# Editing a nanobody against an Enterobacteriaceae protein

The target was a glycosyltransferase subfamily 4-like N-terminal domain-containing protein from Enterobacteriaceae.

Target sequence: MSKKITVFGTRGIPDVLGGVETHCQNLYPAIKQQFDADICVIARSPYVNYKRSVYKKVETYALWAPKKRSLEAIVHSVLAAFRTRIDHSDIVHVHAIGPGLVIPLLRVMGKKVVFTHHGPDYDRQKWGFVAKKILLLGERWAVRYANEVIVISEVINQLIQKNMVAMMRI

Starting nanobody, numbered sequentially like the target: EVQLVESGGGLVQPGGSLRLSCAASGYTDSIAYEGWYRQAPGKGREFVAAISRDGRTKYADSVKGRFTISRDNSKNTVYLQMNSLRAEDTAVYYCAADLFDSFGPLYWGQGTQVTVSS

Folding the sequences together gives this model.
Amino acid sequence: MSKKITVFGTRGIPDVLGGVETHCQNLYPAIKQQFDADICVIARSPYVNYKRSVYKKVETYALWAPKKRSLEAIVHSVLAAFRTRIDHSDIVHVHAIGPGLVIPLLRVMGKKVVFTHHGPDYDRQKWGFVAKKILLLGERWAVRYANEVIVISEVINQLIQKNMVAMMRI
Amino acid sequence: EVQLVESGGGLVQPGGSLRLSCAASGYTDSIAYEGWYRQAPGKGREFVAAISRDGRTKYADSVKGRFTISRDNSKNTVYLQMNSLRAEDTAVYYCAADLFDSFGPLYWGQGTQVTVSS
């Protein structure tokens, strides 16, 4: 039986504007070429024109996300986490620190979790005090509870090590 | 906060050209990608083109060779040069921006109408 990999934390693929989106659009077809794995990328419905589709042998499907900016990523991530149960996912790849808040839930569900840190959202935007604390909690939870943590640069690796004990690969 | 204002839409004959502009204001240093989507009546919003902060570009297949995206960093403005316009290019064109951390929603402009008609 091939392993089932479910991906969320991205707005979707293909042809969705964004850095995480471009990364995922290139990464998962490359993984599919090298390994016999079933890969599904869960998109956010506002950004794609499909319910279910296939891109270069990578399955994609859209789950609803609320229109409210502060809730979009978190609510979608909770729905996606429960979807991994229904889909019998073996490995869950979570992108970014906001969606990272659901990683403890995935671990309680018995999932193997890979987390990719795309940068410290809380430093680059004008976030209110409560929102910053929630994002910092998401970063801490993601790095502590994921089975594997991937960072996109050494700068992010040093930041994570400064803030908490973590093991990183680039 | 980032705000995006589109301009340059209008009515043009098939085969004609238009240049759309998207001026960004606010926390523009946080922008990693900018681009254009379009939405025809009764259809979903469709990706058109994007440009990254370092100048890499990406186009939907339906517009390759006809549209060119560019950026003027001194004006915080992104342009979409649309040549060889066709009736199927008729849509509301939206400027969109993604910030460096990219887990949240895109920022959107209000849209500018492009109509290609005889």

Every structure and effect on binding described here came from computation, not experiment.

## Design 1: Tyr33 to Thr, Phe100 to Ile, Phe103 to Thr

In a word, predicted binding was better. In CDR3, Phe103 had lain against target Ala73, Gly98, Pro99, Trp127 and Leu135. Threonine instead met target Val20 and Ala96 and hydrogen-bonded to the Gly9 backbone, keeping its own backbone bond to Arg44. Thr33 held target Leu17 but released Gly18 and Gly19, while Ile100 stayed against target Arg124, which gained a salt bridge from binder Asp101.

Smaller side chains may have let the loop settle differently, though no single edit could be credited. This design became the parent, the base for further edits.

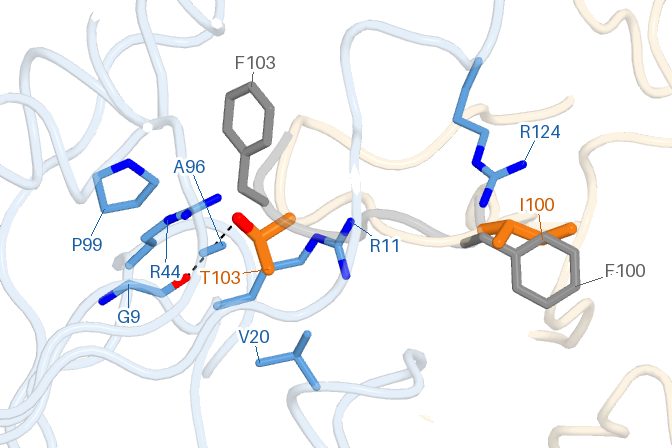
Phe103 to Thr and Phe100 to Ile (old side chains gray, new orange), with target Gly9, Val20, Arg44 and Arg124 in blue. These views use one predicted model apiece and draw its polar contacts as dashes; the discussion ignores those that don't recur across predictions.

## Design 2: Gly35 to Phe, Ser102 to Lys

Two edits were made, and predicted binding declined steeply. Gly35 had grazed target Leu17, and Ser102 had hydrogen-bonded to target Lys126. No reliable pose emerged, so I could only infer that the ring lacked room or that the lysines repelled each other.

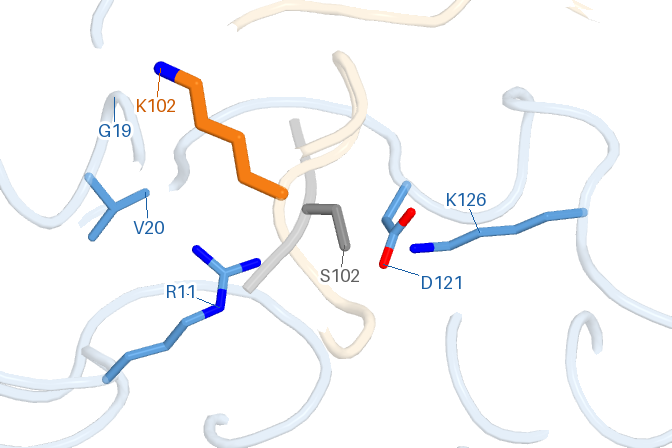
Ser102 to Lys overlaid on the parent's pose, near target Arg11, Asp121 and Lys126.

## Design 3: Glu34 to Met, Asp101 to Asn, Pro105 to Gln

The outcome was a gain in predicted binding. Gln105 kept proline's contacts with target Arg69 and Glu72 and added hydrogen bonds to Glu72 and the Lys67 backbone. Asn101 gave up the salt bridge to target Arg124 and rested against His118 and Gly119, while Met34 remained peripheral. Binder Lys58 also gained bonds to target Thr22 and the Val16 backbone.

Glutamine can donate hydrogen bonds that proline cannot, a plausible but unisolated source of the gain. All three edits entered the parent.

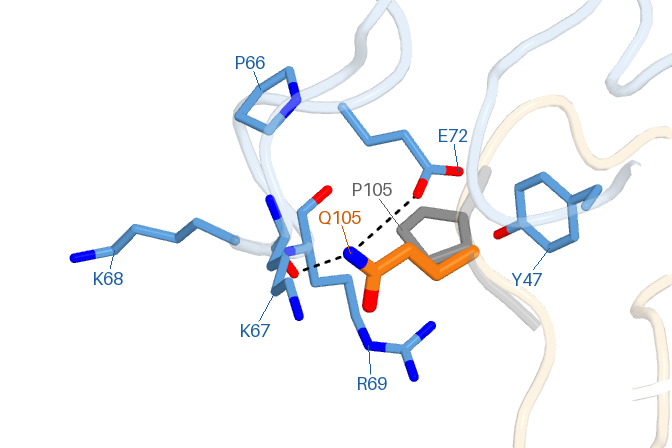
Pro105 to Gln beside target Lys67, Arg69 and Glu72.

## Design 4: Ala50 to Leu, Asp98 to Trp, Leu106 to Tyr

My short verdict on this prediction was much worse. Ala50 and Leu106 had both touched target Leu17, and Asp98 had formed a salt bridge with target Arg11. The variant could not be placed confidently, perhaps because it added bulk to a snug region while removing a charge pair.

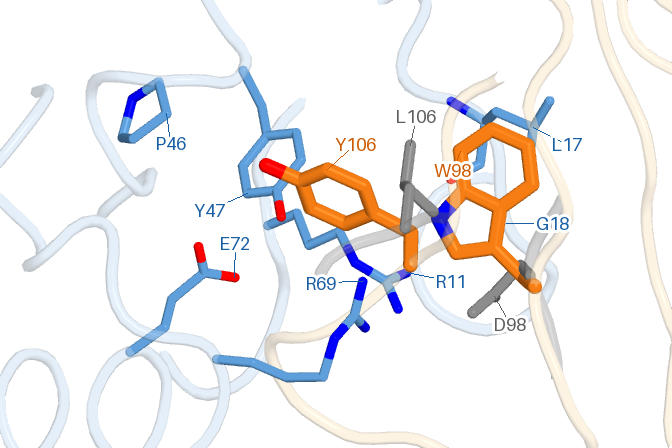
Leu106 to Tyr and Asp98 to Trp on the parent's pose, with target Arg11, Leu17 and Tyr47.

## Design 5: Arg56 to Ser, Asp98 to Ser, Leu106 to Pro

With these edits, modelled binding fell sharply, leaving no dependable pose. Arg56 had made no lasting contact, so I suspected the other positions. Ser98 lacked the charge to pair with target Arg11. Proline, having no backbone NH, may have disturbed the bonds from the Leu106 backbone to target Tyr47 and Arg69.

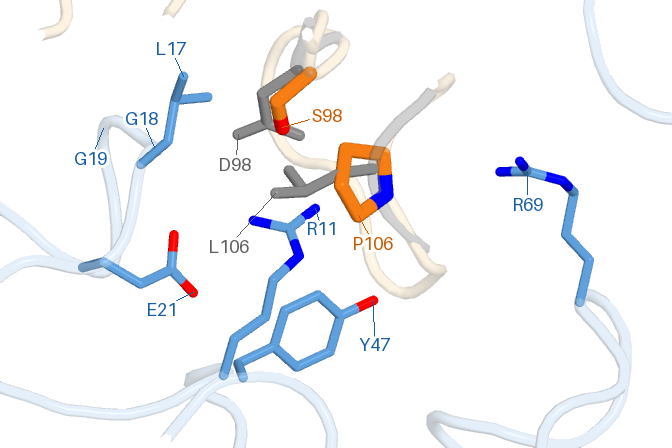
Asp98 to Ser and Leu106 to Pro on the parent's pose, with target Arg11, Tyr47 and Arg69.

## Design 6: Asn101 to Gln, Ser102 to Ile, Gly104 to Arg

The result was a large loss of predicted binding. Arg104 formed a salt bridge with target Glu21 but brought positive charge near Arg11 and Arg44. The pose shifted: Gln101 left target His118 and Gly119 for Trp127, Ile102 reached target Ala131 and Leu135, and binder Gln105 and Leu106 lost their backbone bonds to target Arg69. The new contacts apparently did not repay that displacement.

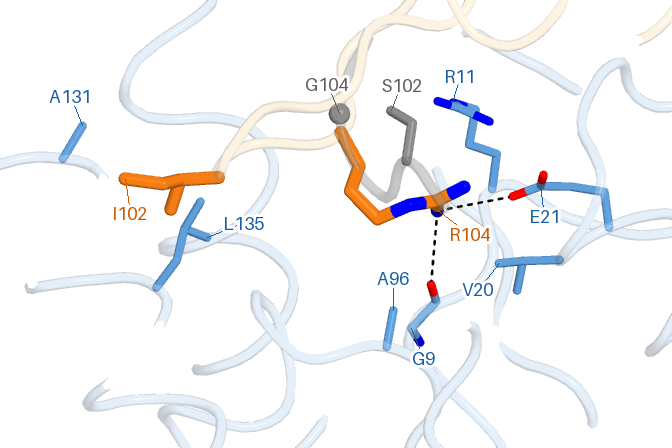
Gly104 to Arg and Ser102 to Ile, with target Arg11, Glu21, Ala131 and Leu135.

## Design 7: Asp29 to Pro, Ala32 to Gly

If I had to sum up this prediction in a word, it would be better. Neither CDR1 position touched the target steadily before or after, so direct contacts did not explain it. Elsewhere, Thr33 gained target Gly18, Asp98 moved from that glycine to target Leu17, and the Ser102 backbone bonded to target Arg11. Proline restricts a backbone and glycine frees it, so the loop may have changed shape. Both edits were carried into the parent.

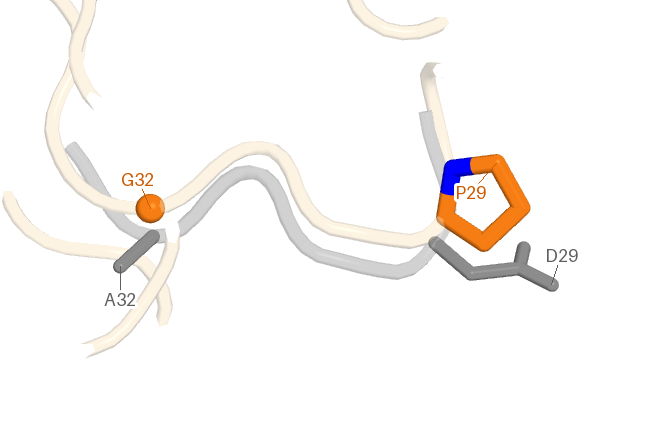
Asp29 to Pro and Ala32 to Gly, with no target residue near enough to draw.

## Design 8: Ser30 to Val, Thr33 to Leu, Gly35 to Leu

CDR1 took three edits, and computed binding declined severely. Thr33 and Gly35 had bordered target Leu17, while Ser30 had only brushed target Gln125. Without a trustworthy pose, crowding around that leucine remained a guess, though it also fitted Phe35 in design 2.

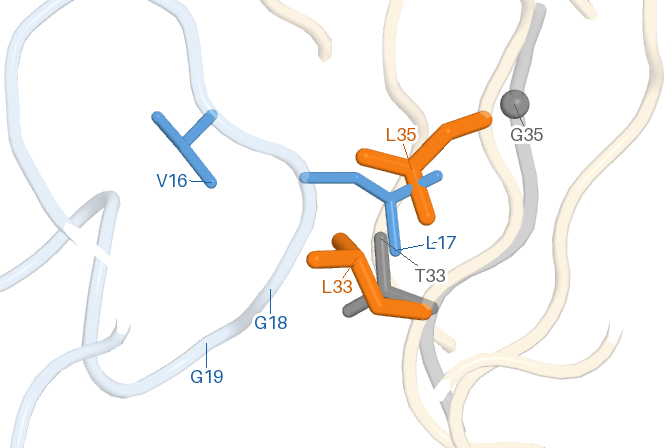
Thr33 to Leu and Gly35 to Leu on the parent's pose, beside target Val16 through Gly19.

## Design 9: Ser30 to Val, Leu99 to Pro

The outcome of this pair was a loss of predicted binding. Val30 skimmed target Tyr122, and Pro99 met target Asp123 where leucine had had no steady partner. Binder Asp98 slipped from target Leu17 to Gly18. The contacts gave no clear explanation, although proline may have strained CDR3.

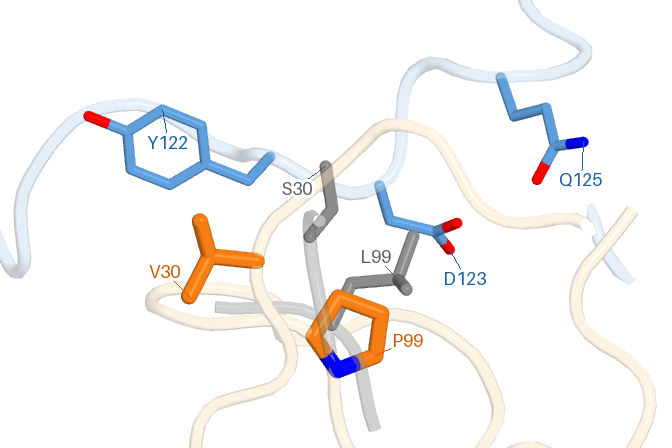
Leu99 to Pro and Ser30 to Val, with target Tyr122, Asp123 and Gln125.

## Design 10: Tyr27 to Lys, Tyr59 to Arg, Leu106 to Phe

Put briefly, predicted binding was far worse, with no credible pose. Both tyrosines had been marginal contacts, whereas Leu106 had nestled among target Arg11, Leu17 and Tyr47. A rigid ring may have fitted poorly there, as in design 4, and Lys27 may have been repelled by target Lys126.

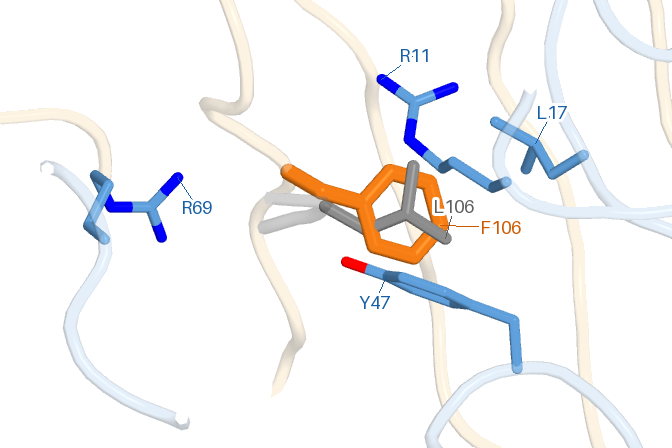
Leu106 to Phe on the parent's pose, among target Arg11, Leu17, Tyr47 and Arg69.

## Design 11: Met34 to Phe, Asp98 to Gln, Ile100 to Phe

After these edits, expected binding dropped steeply and the pose was uncertain. Met34 and Ile100 had made only glancing contacts. Neutral Gln98 could not preserve the salt bridge to target Arg11, a loss shared with designs 4 and 5 but never tested alone.

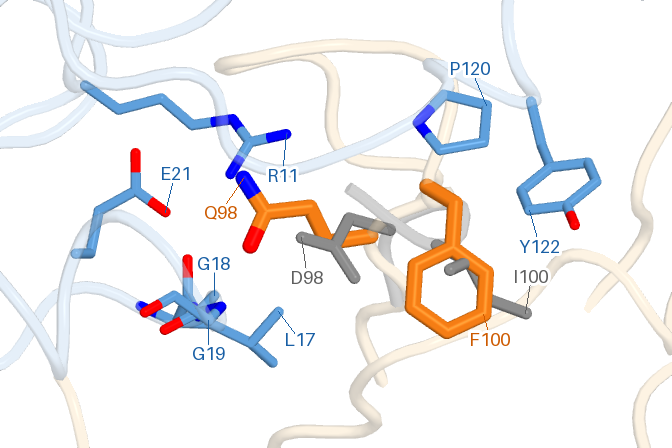
Ile100 to Phe and Asp98 to Gln on the parent's pose, with target Arg11, Glu21 and Tyr122.

## Design 12: Ser30 to Phe, Met34 to Trp

These edits brought a loss of modelled binding. Phe30 reached target Arg124, but Trp34, like methionine, hardly touched target Leu17. Binder Asp98 lost contact with that leucine, and Asn101 lost a hydrogen bond to the target Pro120 backbone. The larger rings may have unsettled CDR3 indirectly.

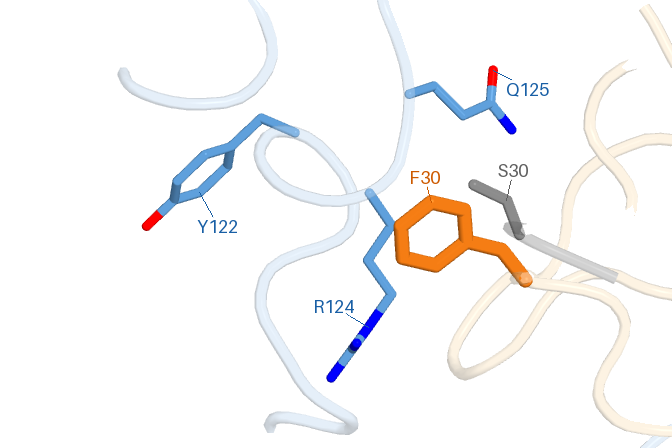
Ser30 to Phe near target Tyr122, Arg124 and Gln125.

## Design 13: Asn101 to Leu, Ser102 to Val, Gly104 to Leu

I would sum up this prediction as much worse. Leu101 still lay against target His118 and Gly119 but lost the bond to Pro120. Val102 traded a backbone bond to target Arg11 for contact with Asp121, while Leu104 kept its bond to target Arg11 and reached Trp127. Binder Gln105 now bonded to target Glu72 through its backbone instead of its side chain. Hydrophobic packing seemed a poor substitute for the polar contacts.

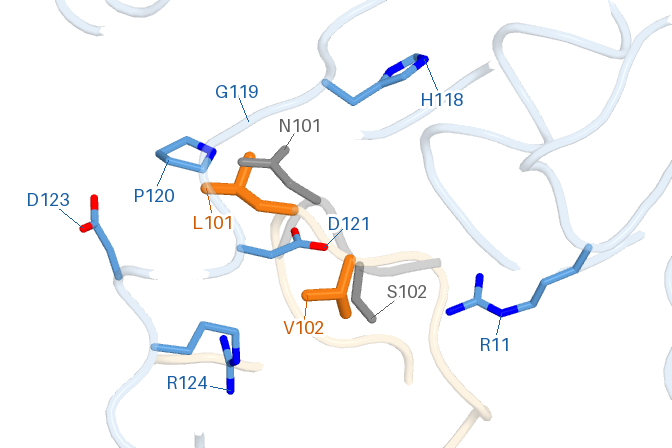
Asn101 to Leu and Ser102 to Val, with target Arg11, His118, Pro120 and Asp121.

## Design 14: Lys58 to Tyr, Leu106 to Asn

The binder received two edits, and the predicted outcome was a large decline. Lys58 had hydrogen-bonded to target Val16, Thr22 and Gln25, whereas tyrosine merely leaned on Thr22. Asn106 lost leucine's packing and its backbone bonds to target Tyr47 and Arg69, suggesting that the hydrophobic side chain had helped seat the backbone. Either edit could have been costly.

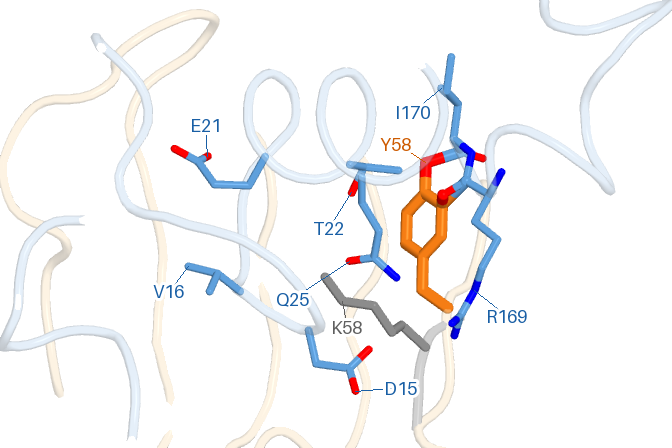
Lys58 to Tyr beside target Val16, Thr22 and Gln25.

## Design 15: Ser102 to His, Gln105 to Asn

The outcome was a loss of computed binding. His102 kept the backbone bond to target Arg11 and added a hydrogen bond to Asp123. The shorter Asn105 no longer reached the target Lys67 backbone, though it bonded to Tyr47, Arg69 and Glu72. Glutamine's reach may have mattered, but the contacts did not clearly account for the decline.

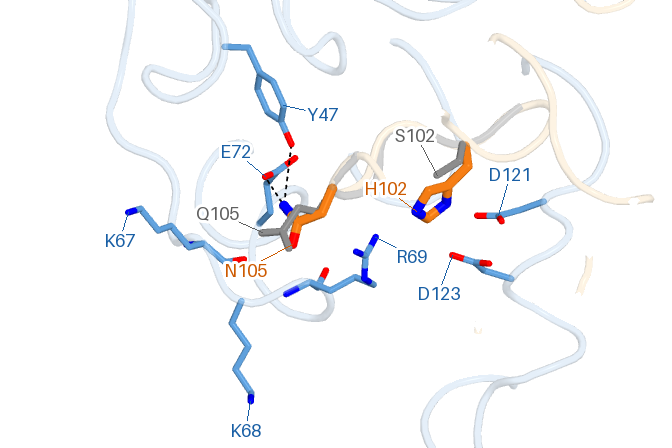
Gln105 to Asn and Ser102 to His, with target Tyr47, Lys67, Glu72 and Asp123.

## Design 16: Thr33 to Asp, Thr103 to Ser, Gln105 to Pro

In short, the prediction was far worse, and no convincing pose formed. Asp33 would have put a charge beside hydrophobic target Leu17, and Ser103 lacked a methyl group that may have helped threonine meet target Val20. Pro105 surrendered glutamine's side-chain bonds, but earlier designs had held a pose with it, so it was probably not the whole cause.

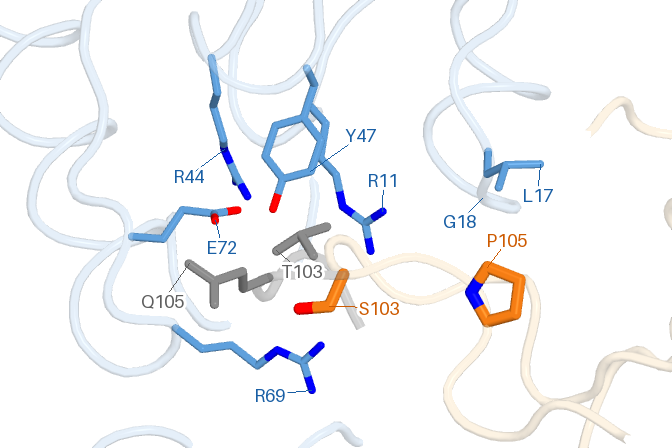
Thr103 to Ser and Gln105 to Pro on the parent's pose, with target Arg44, Arg69 and Glu72.

## Design 17: Gly32 to Ala, Ile100 to Arg, Asn101 to Asp

Three edits went in, and predicted binding declined. Asp101 regained its salt bridge to target Arg124 but lost contact with His118 and the bond to Pro120. Arg100 placed a like charge near that same arginine, possibly offsetting the bridge. Ala32 still had no steady partner, and binder Ser102 lost its backbone bond to target Arg11.

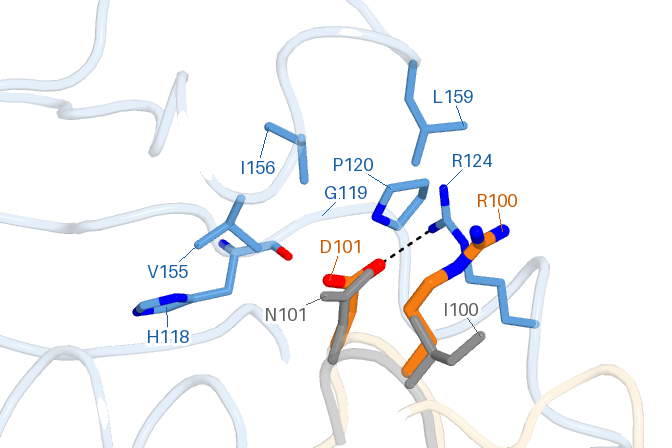
Asn101 to Asp and Ile100 to Arg, with target His118, Pro120 and Arg124.

## The best design

Design 7 remained the parent and was the best overall, with a confidently modelled interface and far better predicted binding than the start. It combined the edits of designs 1, 3 and 7.

Final sequence: EVQLVESGGGLVQPGGSLRLSCAASGYTPSIGTMGWYRQAPGKGREFVAAISRDGRTKYADSVKGRFTISRDNSKNTVYLQMNSLRAEDTAVYYCAADLINSTGQLYWGQGTQVTVSS

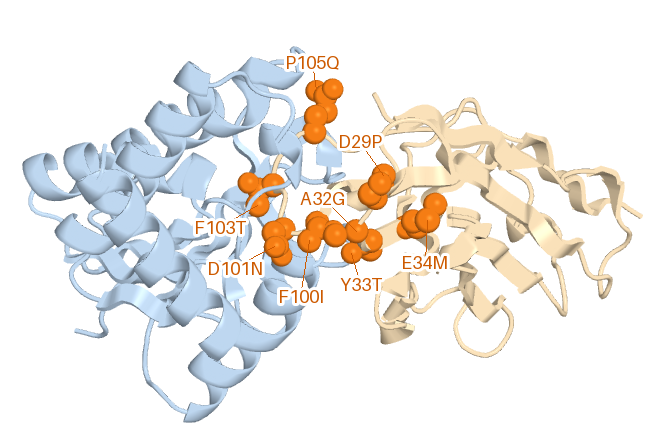
The final complex, with the target pale blue, the binder pale orange and side chains that differ from the start as orange spheres.

## What this target wants from a binder

The predictions favored a CDR3 held by backbone hydrogen bonds, running from binder positions 102 to 106 to target Arg11, Arg44, Tyr47 and Arg69. Compact Ser102, Thr103 and Gly104 suited this stretch, followed by the long amide of Gln105 for target Lys67 and Glu72, and then aliphatic Leu106. Acidic Asp98 paired with target Arg11, and neutral, polar Asn101 bonded to the target Pro120 backbone.

Around target Leu17, the models favored small binder residues at 33, 35 and 50 alongside the unedited framework aromatics Tyr37 and Phe47. Binder Lys58 supplied hydrogen bonds to target Val16, Thr22 and Gln25. The Pro29 and Gly32 pair in CDR1 was preferred even without direct contact.

The predictions argued against bulk at binder positions 35, 102 and 104, replacing Asp98 or Leu106, and adding positive charge near the target's arginines. Because edits always came in groups, each single-position preference remained an inference. New contacts often accompanied weaker predicted binding when existing hydrogen bonds were lost.